# A nanobody interface with a PemK-like protein

The target was a PemK-like protein from Companilactobacillus.

Target sequence: MKNGKPEQGDIIKVNFNPSLGHEQQGFRPAIIISNPLVSEFSNVWVCCPISHTDRNYPYYLSLPNNCLTDGKILIDQVKSLDLNNRDFKYIETIDESFKKKISIISKTLFDI

Starting nanobody, numbered sequentially rather than by an antibody scheme: EVQLVESGGGLVQAGGSLRLSCVASGIILRDYVIAWYRQPPGNERDWVATIVLSRIYYADSVKGRFTVSRDNAKNTLYLQMNSLEPEDTATYYCWDLNEDIWGQGTLVTVSS

Backbone model:
Amino acid sequence: MKNGKPEQGDIIKVNFNPSLGHEQQGFRPAIIISNPLVSEFSNVWVCCPISHTDRNYPYYLSLPNNCLTDGKILIDQVKSLDLNNRDFKYIETIDESFKKKISIISKTLFDI
Amino acid sequence: EVQLVESGGGLVQAGGSLRLSCVASGIILRDYVIAWYRQPPGNERDWVATIVLSRIYYADSVKGRFTVSRDNAKNTLYLQMNSLEPEDTATYYCWDLNEDIWGQGTLVTVSS
Repeated sequence: MKNGKPEQGDIIKVNFNPSLGHEQQGFRPAIIISNPLVSEFSNVWVCCPISHTDRNYPYYLSLPNNCLTDGKILIDQVKSLDLNNRDFKYIETIDESFKKKISIISKTLFDI
Repeated sequence: EVQLVESGGGLVQAGGSLRLSCVASGIILRDYVIAWYRQPPGNERDWVATIVLSRIYYADSVKGRFTVSRDNAKNTLYLQMNSLEPEDTATYYCWDLNEDIWGQGTLVTVSS
């Protein structure tokens, strides 16, 4: 978080499908993967949802055991959100070593 | 318990070949991002190759000389190393990125 805005490596809870009076029903964890220049110039945050799934798949990355958040990051399910106009709650920030793992997997997703 | 066990290391003359194996237990290799790394004596671990699903990526220093393959029936990843040079001398590790599990390594020594 910087100046009340999410940054790369922040885990937040956000409503992917907002509706009036139902914020907590769609309120789910997600991790910010975009660098801060993206949101500075576009009002866009690129994020991946975090889910409780037993499925093992190369693009599903388990969170470290020392995280408050439990589950797997779904790297291939990228979302673009305007967090200036959407309710969210900051939870925690992952460490730099785990950011490297996200970077490695994300690059293989967009290998063109 | 998840385990990765490397084997096939040894002493070889420059220009020679070796085939390394990484046998996995507790996971099915094809469901994970698996990489070969090497640690030259007195240096940090260097990336060698990564397999994601059916795609294989190589470091520039080994392209054309090293080949990765996976035998799903044996749950085994191979590293075929050809045209070995003294600078290929290292302990070779396989790594499961998703679970952050390293093997114990196998030593390769290339004599001039």

All structures and effects on binding described here were computed, not measured.

## The binder's loops and the target surface from Asn56 to Asp111

In round 1, the binder carried Tyr32Val, Val33Ile and Asn98Arg, and its predicted association with the target was strongly disfavored relative to the starting design, which remained the running best. Originally, Tyr32 had hydrogen-bonded to target Asn56, Val33 had rested on target Pro58, and Asn98 had bonded to the target backbone at Pro58 and Tyr60. The variant could not be placed reliably, and no single substitution could be blamed.

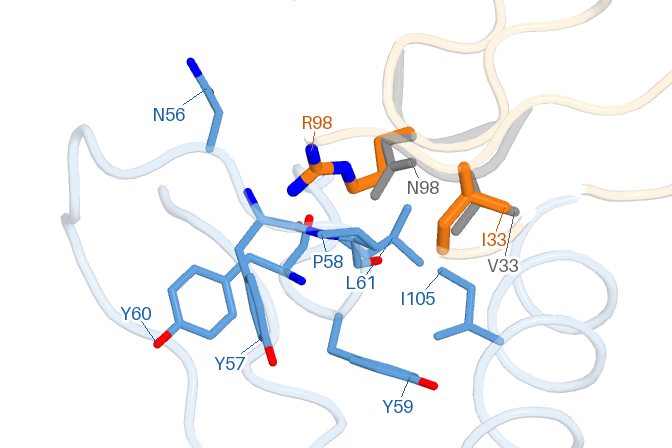
Asn98Arg and Val33Ile overlaid on the earlier pose near target Pro58 and Tyr60, with old side chains gray, new ones orange and target residues blue. Dashes in these pictures mark polar contacts in a single prediction; some don't hold up in repeat predictions, and the text doesn't count them.

Round 2 assessed Asp31Leu, Arg55Lys and Asn98Asp, and modelled binding was far weaker than that of the running best. Leu31 still lay against target Asn56 but lacked the backbone hydrogen bond to target Tyr57. Lys55, although positive, did not keep arginine's salt bridge to target Asp111. Asp98 bonded to target Ser62 instead of the Pro58 and Tyr60 backbone, perhaps because a carboxylate cannot donate hydrogen bonds as an amide can.

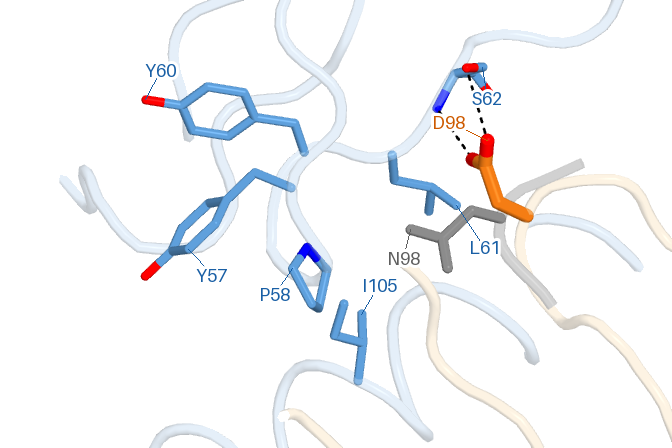
Asn98Asp beside target Pro58, Tyr60, Leu61 and Ser62.

The binder with Val52Tyr, in round 3, was expected to bind much less avidly than the running best. Val52, in CDR2, had been seated against target Tyr59 and Thr108. With tyrosine there, no dependable binding geometry emerged, which suggested that the site could not accommodate an aromatic ring.

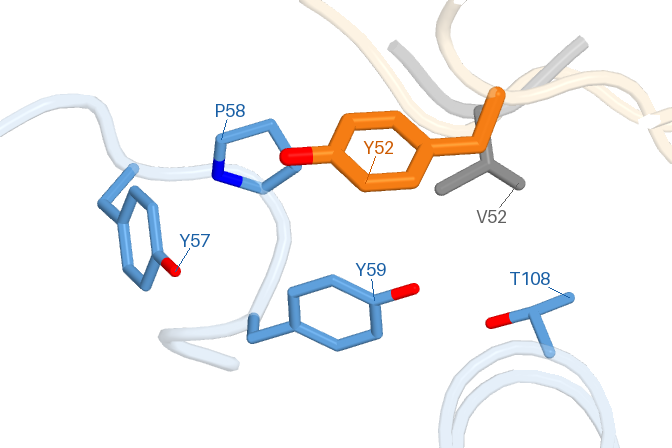
Val52Tyr near target Pro58, Tyr59 and Thr108.

Round 4 combined Asp31Pro, Val52Leu and Leu97Tyr, which were predicted to destabilize the complex greatly. Leu97, in CDR3, had lain against the target helix at Lys101, Ile104 and Ile105. The variant's orientation was uncertain. Larger side chains at binder positions 52 and 97 may have crowded the interface, or proline may have distorted CDR1.

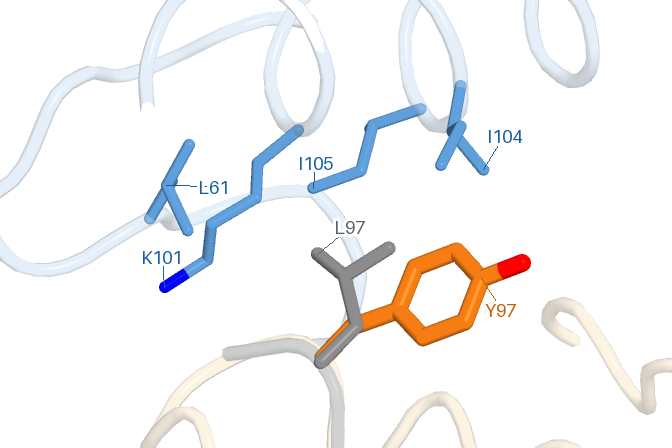
Leu97Tyr overlaid on the earlier pose beside target Lys101, Ile104 and Ile105.

With Asp31Tyr, Val33Asp and Tyr57Ser in round 5, computed binding went down sharply. The binder's Tyr57 had contacted target Thr108 and hydrogen-bonded to Asp111, while Val33 had offered a nonpolar surface to target Pro58. No credible complex was obtained. Burying a charge beside that proline was one plausible cost, though it was not tested alone.

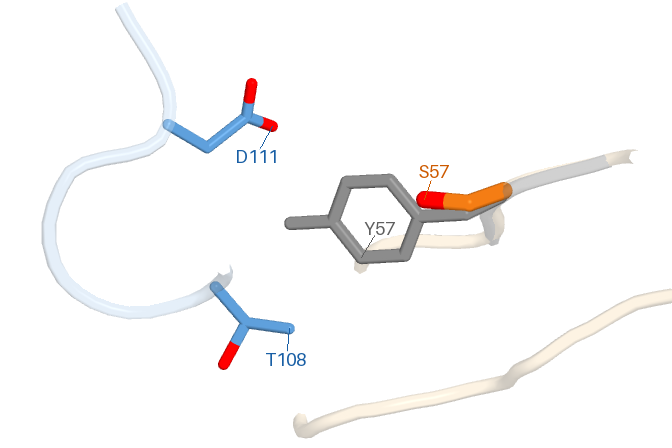
Tyr57Ser overlaid on the earlier pose near target Thr108 and Asp111.

## CDR2 opposite target Thr108 and Asp111

For the binder carrying Tyr32Asn, Tyr57Arg and Glu99Asp in round 6, predicted association was on par with the running best, and the starting design was retained. Arg57 formed a salt bridge with target Asp111, and Val52 gained contact with target Pro58. Meanwhile, the binder lost hydrogen bonds to target Asn56, Tyr57 and Tyr60, the contact of Leu97 with target Ile105, and the faint touch of residue 99 on target Ser62. Gains and losses may have cancelled.

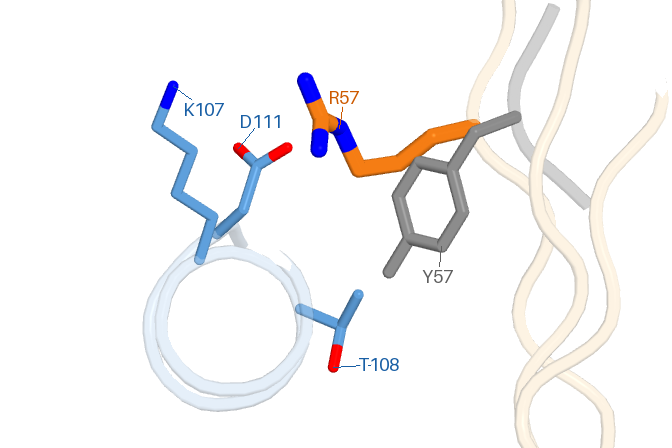
Tyr57Arg beside target Lys107, Thr108 and Asp111.

Round 7 examined Arg55Asn, Tyr57Ala and Leu97Val, and predicted binding was stronger than that of the running best. Asn55 exchanged the salt bridge to target Asp111 for a hydrogen bond to Tyr59 and contact with Thr108. Ala57 also gave up target Asp111 and lay against Lys107 and Thr108. Val97 kept its backbone hydrogen bond to target Lys101 but no longer rested on Ile104 or Ile105.

Elsewhere, the binder's framework Trp47 met target Ile104 and Lys107, and its Thr50 bonded to the Ile104 backbone, while CDR1 lost hydrogen bonds to target Asn56 and Tyr57. The smaller side chains may together have let the binder settle closer to the helix. All three were carried forward in the new running best.

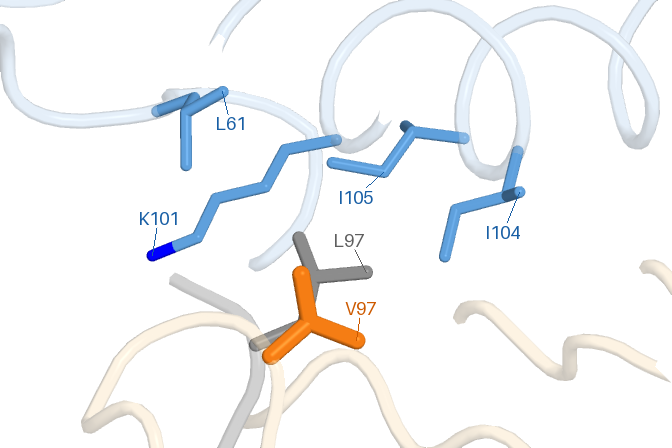
Leu97Val near target Leu61, Lys101, Ile104 and Ile105.

## CDR1 and CDR3 between the target loop and helix

In round 8, the binder with Asp31Val, Val33Trp and Asn55Gln was expected to bind far less avidly than the running best. Val33 had been lodged against target Pro58 and Ile105, where tryptophan was probably too bulky. Glutamine might also have disturbed the hydrogen bond from binder position 55 to target Tyr59, but the modelled arrangement was too uncertain to tell.

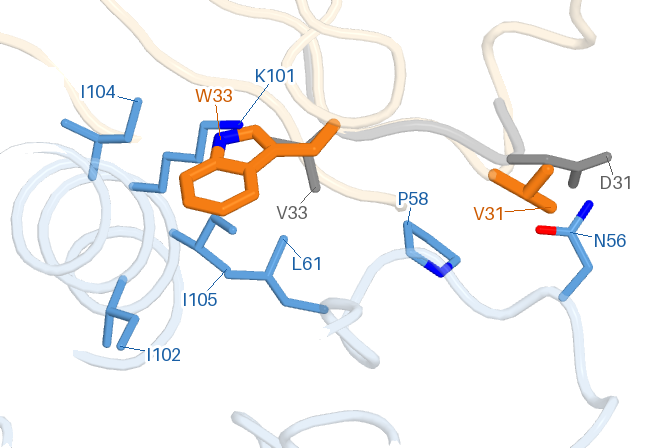
Val33Trp and Asp31Val overlaid on the earlier pose near target Asn56, Pro58 and Ile105.

The predicted outcome of Ala35Met, in round 9, was a severely destabilized complex. Ala35 had only grazed target Ile104. Methionine made fuller contact, but binder Trp95 and Thr50 both lost their hold on that same isoleucine. The longer side chain appeared to gain its contact by displacing more useful ones.

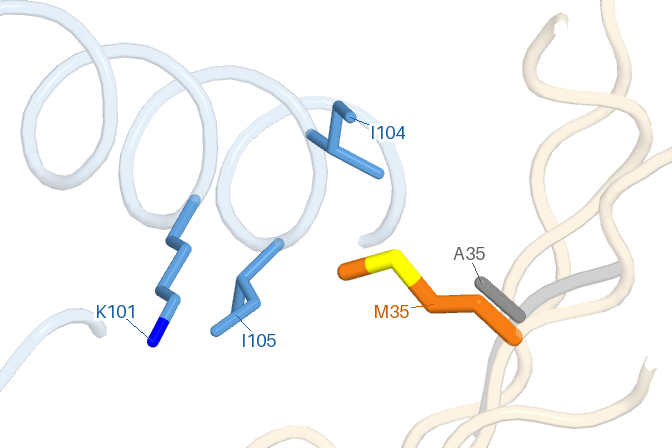
Ala35Met facing target Lys101, Ile104 and Ile105.

With Asp31Glu in round 10, computed binding stayed put, and aspartate was kept. Both acids merely brushed target Asn56 and Pro58, so the extra methylene apparently brought no new partner within reach.

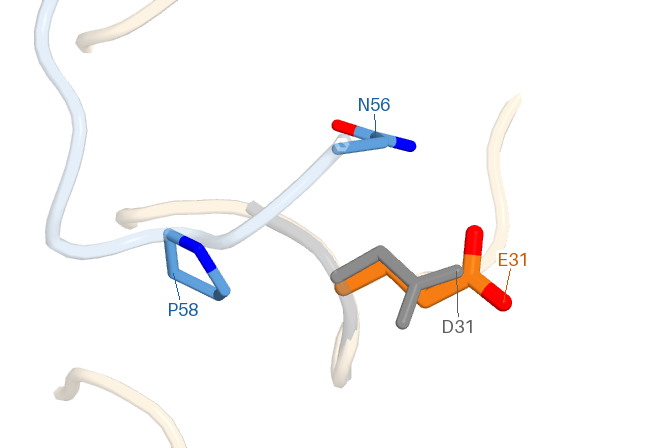
Asp31Glu near target Asn56 and Pro58.

For the binder carrying Tyr58Asp, Val97Ser and Asn98Arg in round 11, modelled association was heavily disfavored relative to the running best. Binder position 58 had no persistent target contact before or after. Ser97 lost valine's packing and backbone hydrogen bond at target Lys101. Arg98 reached target Asn56 with a hydrogen bond, and binder Asp100 paired with Lys101. However, binder Thr50 lost its bond to target Ile104, and framework Lys63 its salt bridge to target Asp111. The new polar contacts seemed poor compensation.

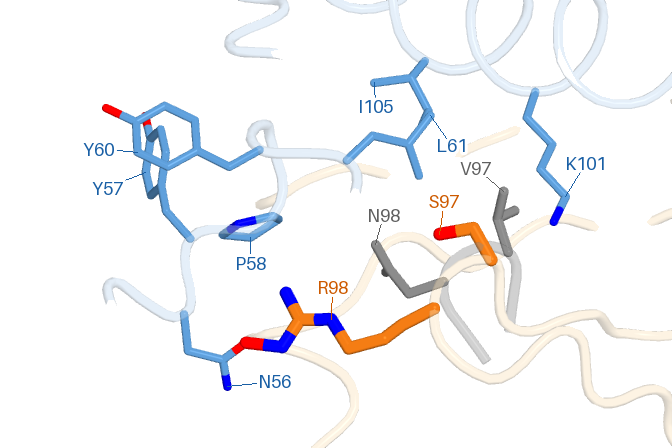
Val97Ser and Asn98Arg near target Asn56, Pro58, Lys101 and Ile105.

Round 12 tested Asp31Ser, and predicted binding was on par with that of the running best, which was retained. Serine skimmed target Asn56 and Pro58 just as aspartate had, suggesting that the negative charge contributed little.

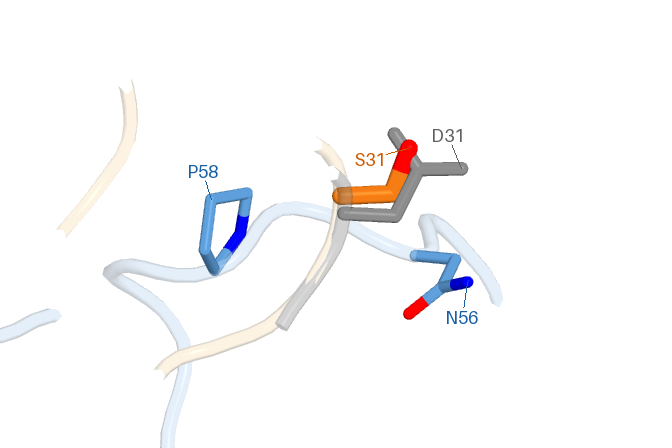
Asp31Ser beside target Asn56 and Pro58.

The binder with Asp100Pro, in round 13, was expected to bind less avidly than the running best. Asp100 had made only glancing contact with target Lys101, and proline had no lasting partner. Binder Trp95 also lost its packing against target Lys101 and Ile104. Proline restricts the backbone and may have reshaped CDR3 enough to move the tryptophan.

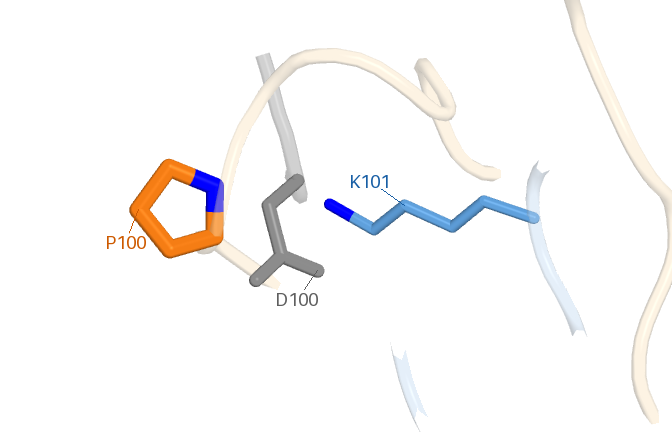
Asp100Pro opposite target Lys101.

## The surfaces around target Pro58, Tyr59 and Ile105

In round 14, Thr50Asn, Leu53Ala and Val97Phe were predicted to destabilize the complex greatly. Thr50 had bonded to the target's Ile104 backbone and touched Thr108, Leu53 had covered target Tyr57, Pro58 and Tyr59, and Val97 had held target Lys101. Contacts with both loop and helix were thus at stake. Without a trustworthy model of the complex, the cause remained unresolved.

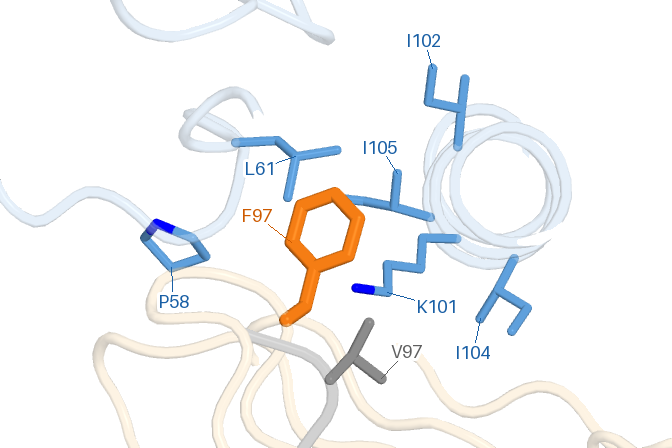
Val97Phe near target Leu61, Lys101, Ile104 and Ile105.

With Asp31Asn, Asn55Ser and Ile56Asp in round 15, predicted binding went down. Binder positions 31 and 56 remained at the fringe of the interface. Ser55 bonded to the backbone of target Thr108 in place of asparagine's bond to Tyr59. That exchange may have been unfavorable, although the new charge at position 56 could also have contributed.

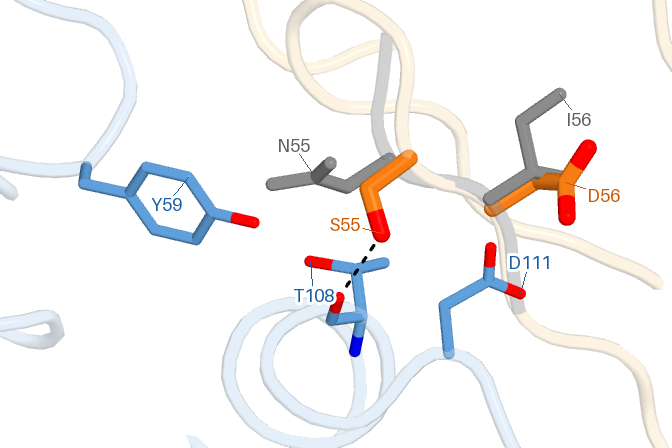
Asn55Ser and Ile56Asp beside target Tyr59, Thr108 and Asp111.

For the binder carrying Asp31Tyr alone in round 16, computed association was on par with the running best, and the substitution was not kept. Tyrosine made only slight contact with target Pro58, so the ring apparently found little surface to cover.

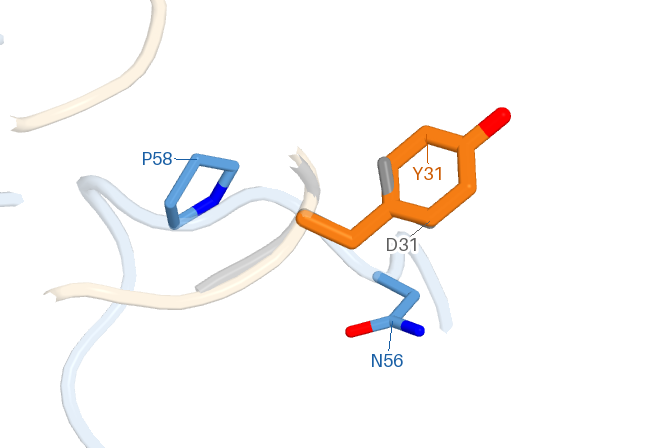
Asp31Tyr near target Asn56 and Pro58.

Round 17 assessed Arg30Tyr, Leu53Trp and Val97Arg, and modelled binding was much weaker than that of the running best. Arg30 had scarcely reached target Pro58, whereas Leu53 and Val97 had sat directly on the target's loop and helix, respectively. The variant had no well-defined placement. Tryptophan may have crowded the loop, and arginine would have brought bulk and a like charge toward target Lys101.

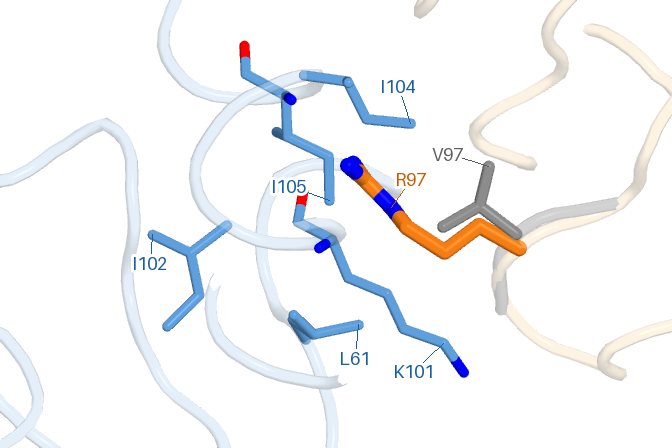
Val97Arg overlaid on the earlier pose near target Lys101, Ile104 and Ile105.

The binder with Val33Ala, in round 18, was expected to bind more avidly than the running best, and it took that design's place. Alanine gave up valine's contact with target Pro58 but stayed against Ile105. Binder Val97 now reached Ile105 as well, and binder Asp100 formed a salt bridge with target Lys101. Removing two methyl groups from CDR1 seemed to let CDR3 fit the helix more closely.

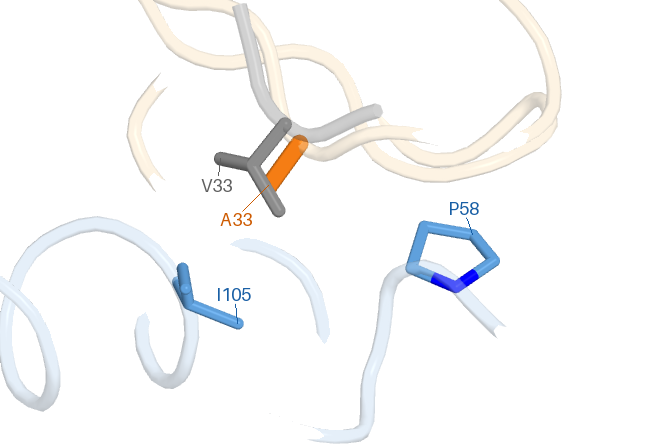
Val33Ala beside target Pro58 and Ile105.

In round 19, Asp31Leu was predicted to leave the stability of the complex about unchanged, and it was not adopted. Like aspartate, leucine only skirted target Asn56, Tyr57 and Pro58, probably burying too little surface to matter.

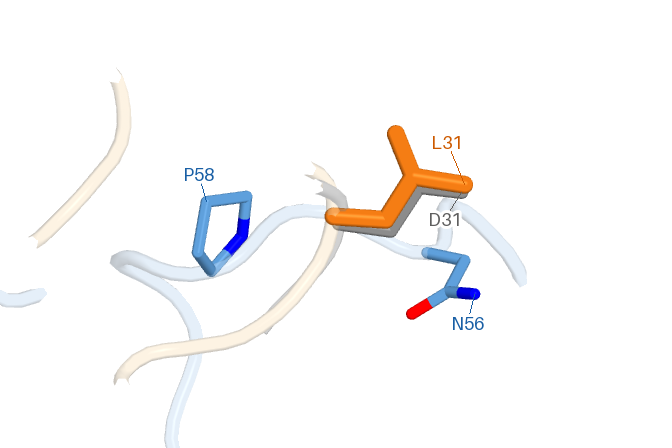
Asp31Leu near target Asn56 and Pro58.

## The interface as a whole

The best design overall came from round 18 and carried Val33Ala, Arg55Asn, Tyr57Ala and Leu97Val. Its predicted binding was far stronger than that of the starting nanobody.

Final sequence: EVQLVESGGGLVQAGGSLRLSCVASGIILRDYAIAWYRQPPGNERDWVATIVLSNIAYADSVKGRFTVSRDNAKNTLYLQMNSLEPEDTATYYCWDVNEDIWGQGTLVTVSS

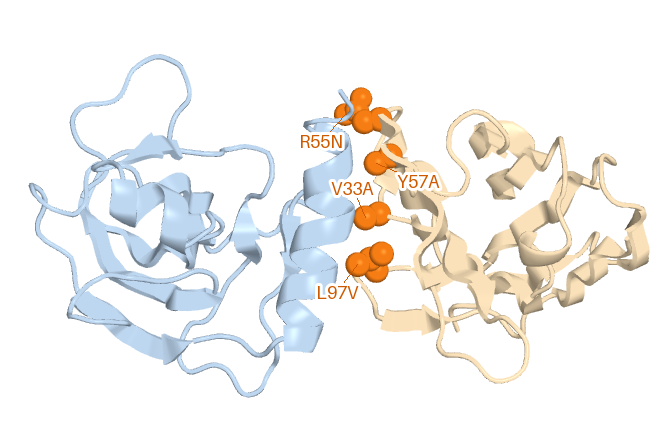
The final complex, with the target pale blue, the binder pale orange and the side chains that differ from the start as orange spheres.

The predictions favored a close, largely nonpolar fit to the target helix. Binder Trp47 and Trp95 met target Ile104, Ala33 met Ile105, Val97 touched both isoleucines and Lys101, and Ala57 lay on Lys107 and Thr108. The binder's aliphatic Val52 and Leu53 covered the target loop around Pro58 and Tyr59.

Polar groups completed the modelled interface. Binder Tyr32 and Asn55 hydrogen-bonded to target Asn56 and Tyr59, respectively, while binder Thr50 and Asn98 bonded to the target backbone. Salt bridges joined binder Lys63 to target Asp111 and binder Asp100 to target Lys101.

On the binder, the predictions favored compact side chains: alanine at 33 and 35 and valine at 52, each supported by a single substitution, and Asn55, Ala57 and Val97 as a group. Position 31 tolerated acidic, polar, aliphatic and aromatic residues without benefit once it lay at the fringe. The clearest things to avoid were methionine at 35, tyrosine at 52 and proline at 100. Bulky residues at 33, 53 or 97 and charged replacements for Asn98 also fared poorly, though only ever in combination with other substitutions. Overall, the predictions favored side chains small enough to let their neighbors reach the target.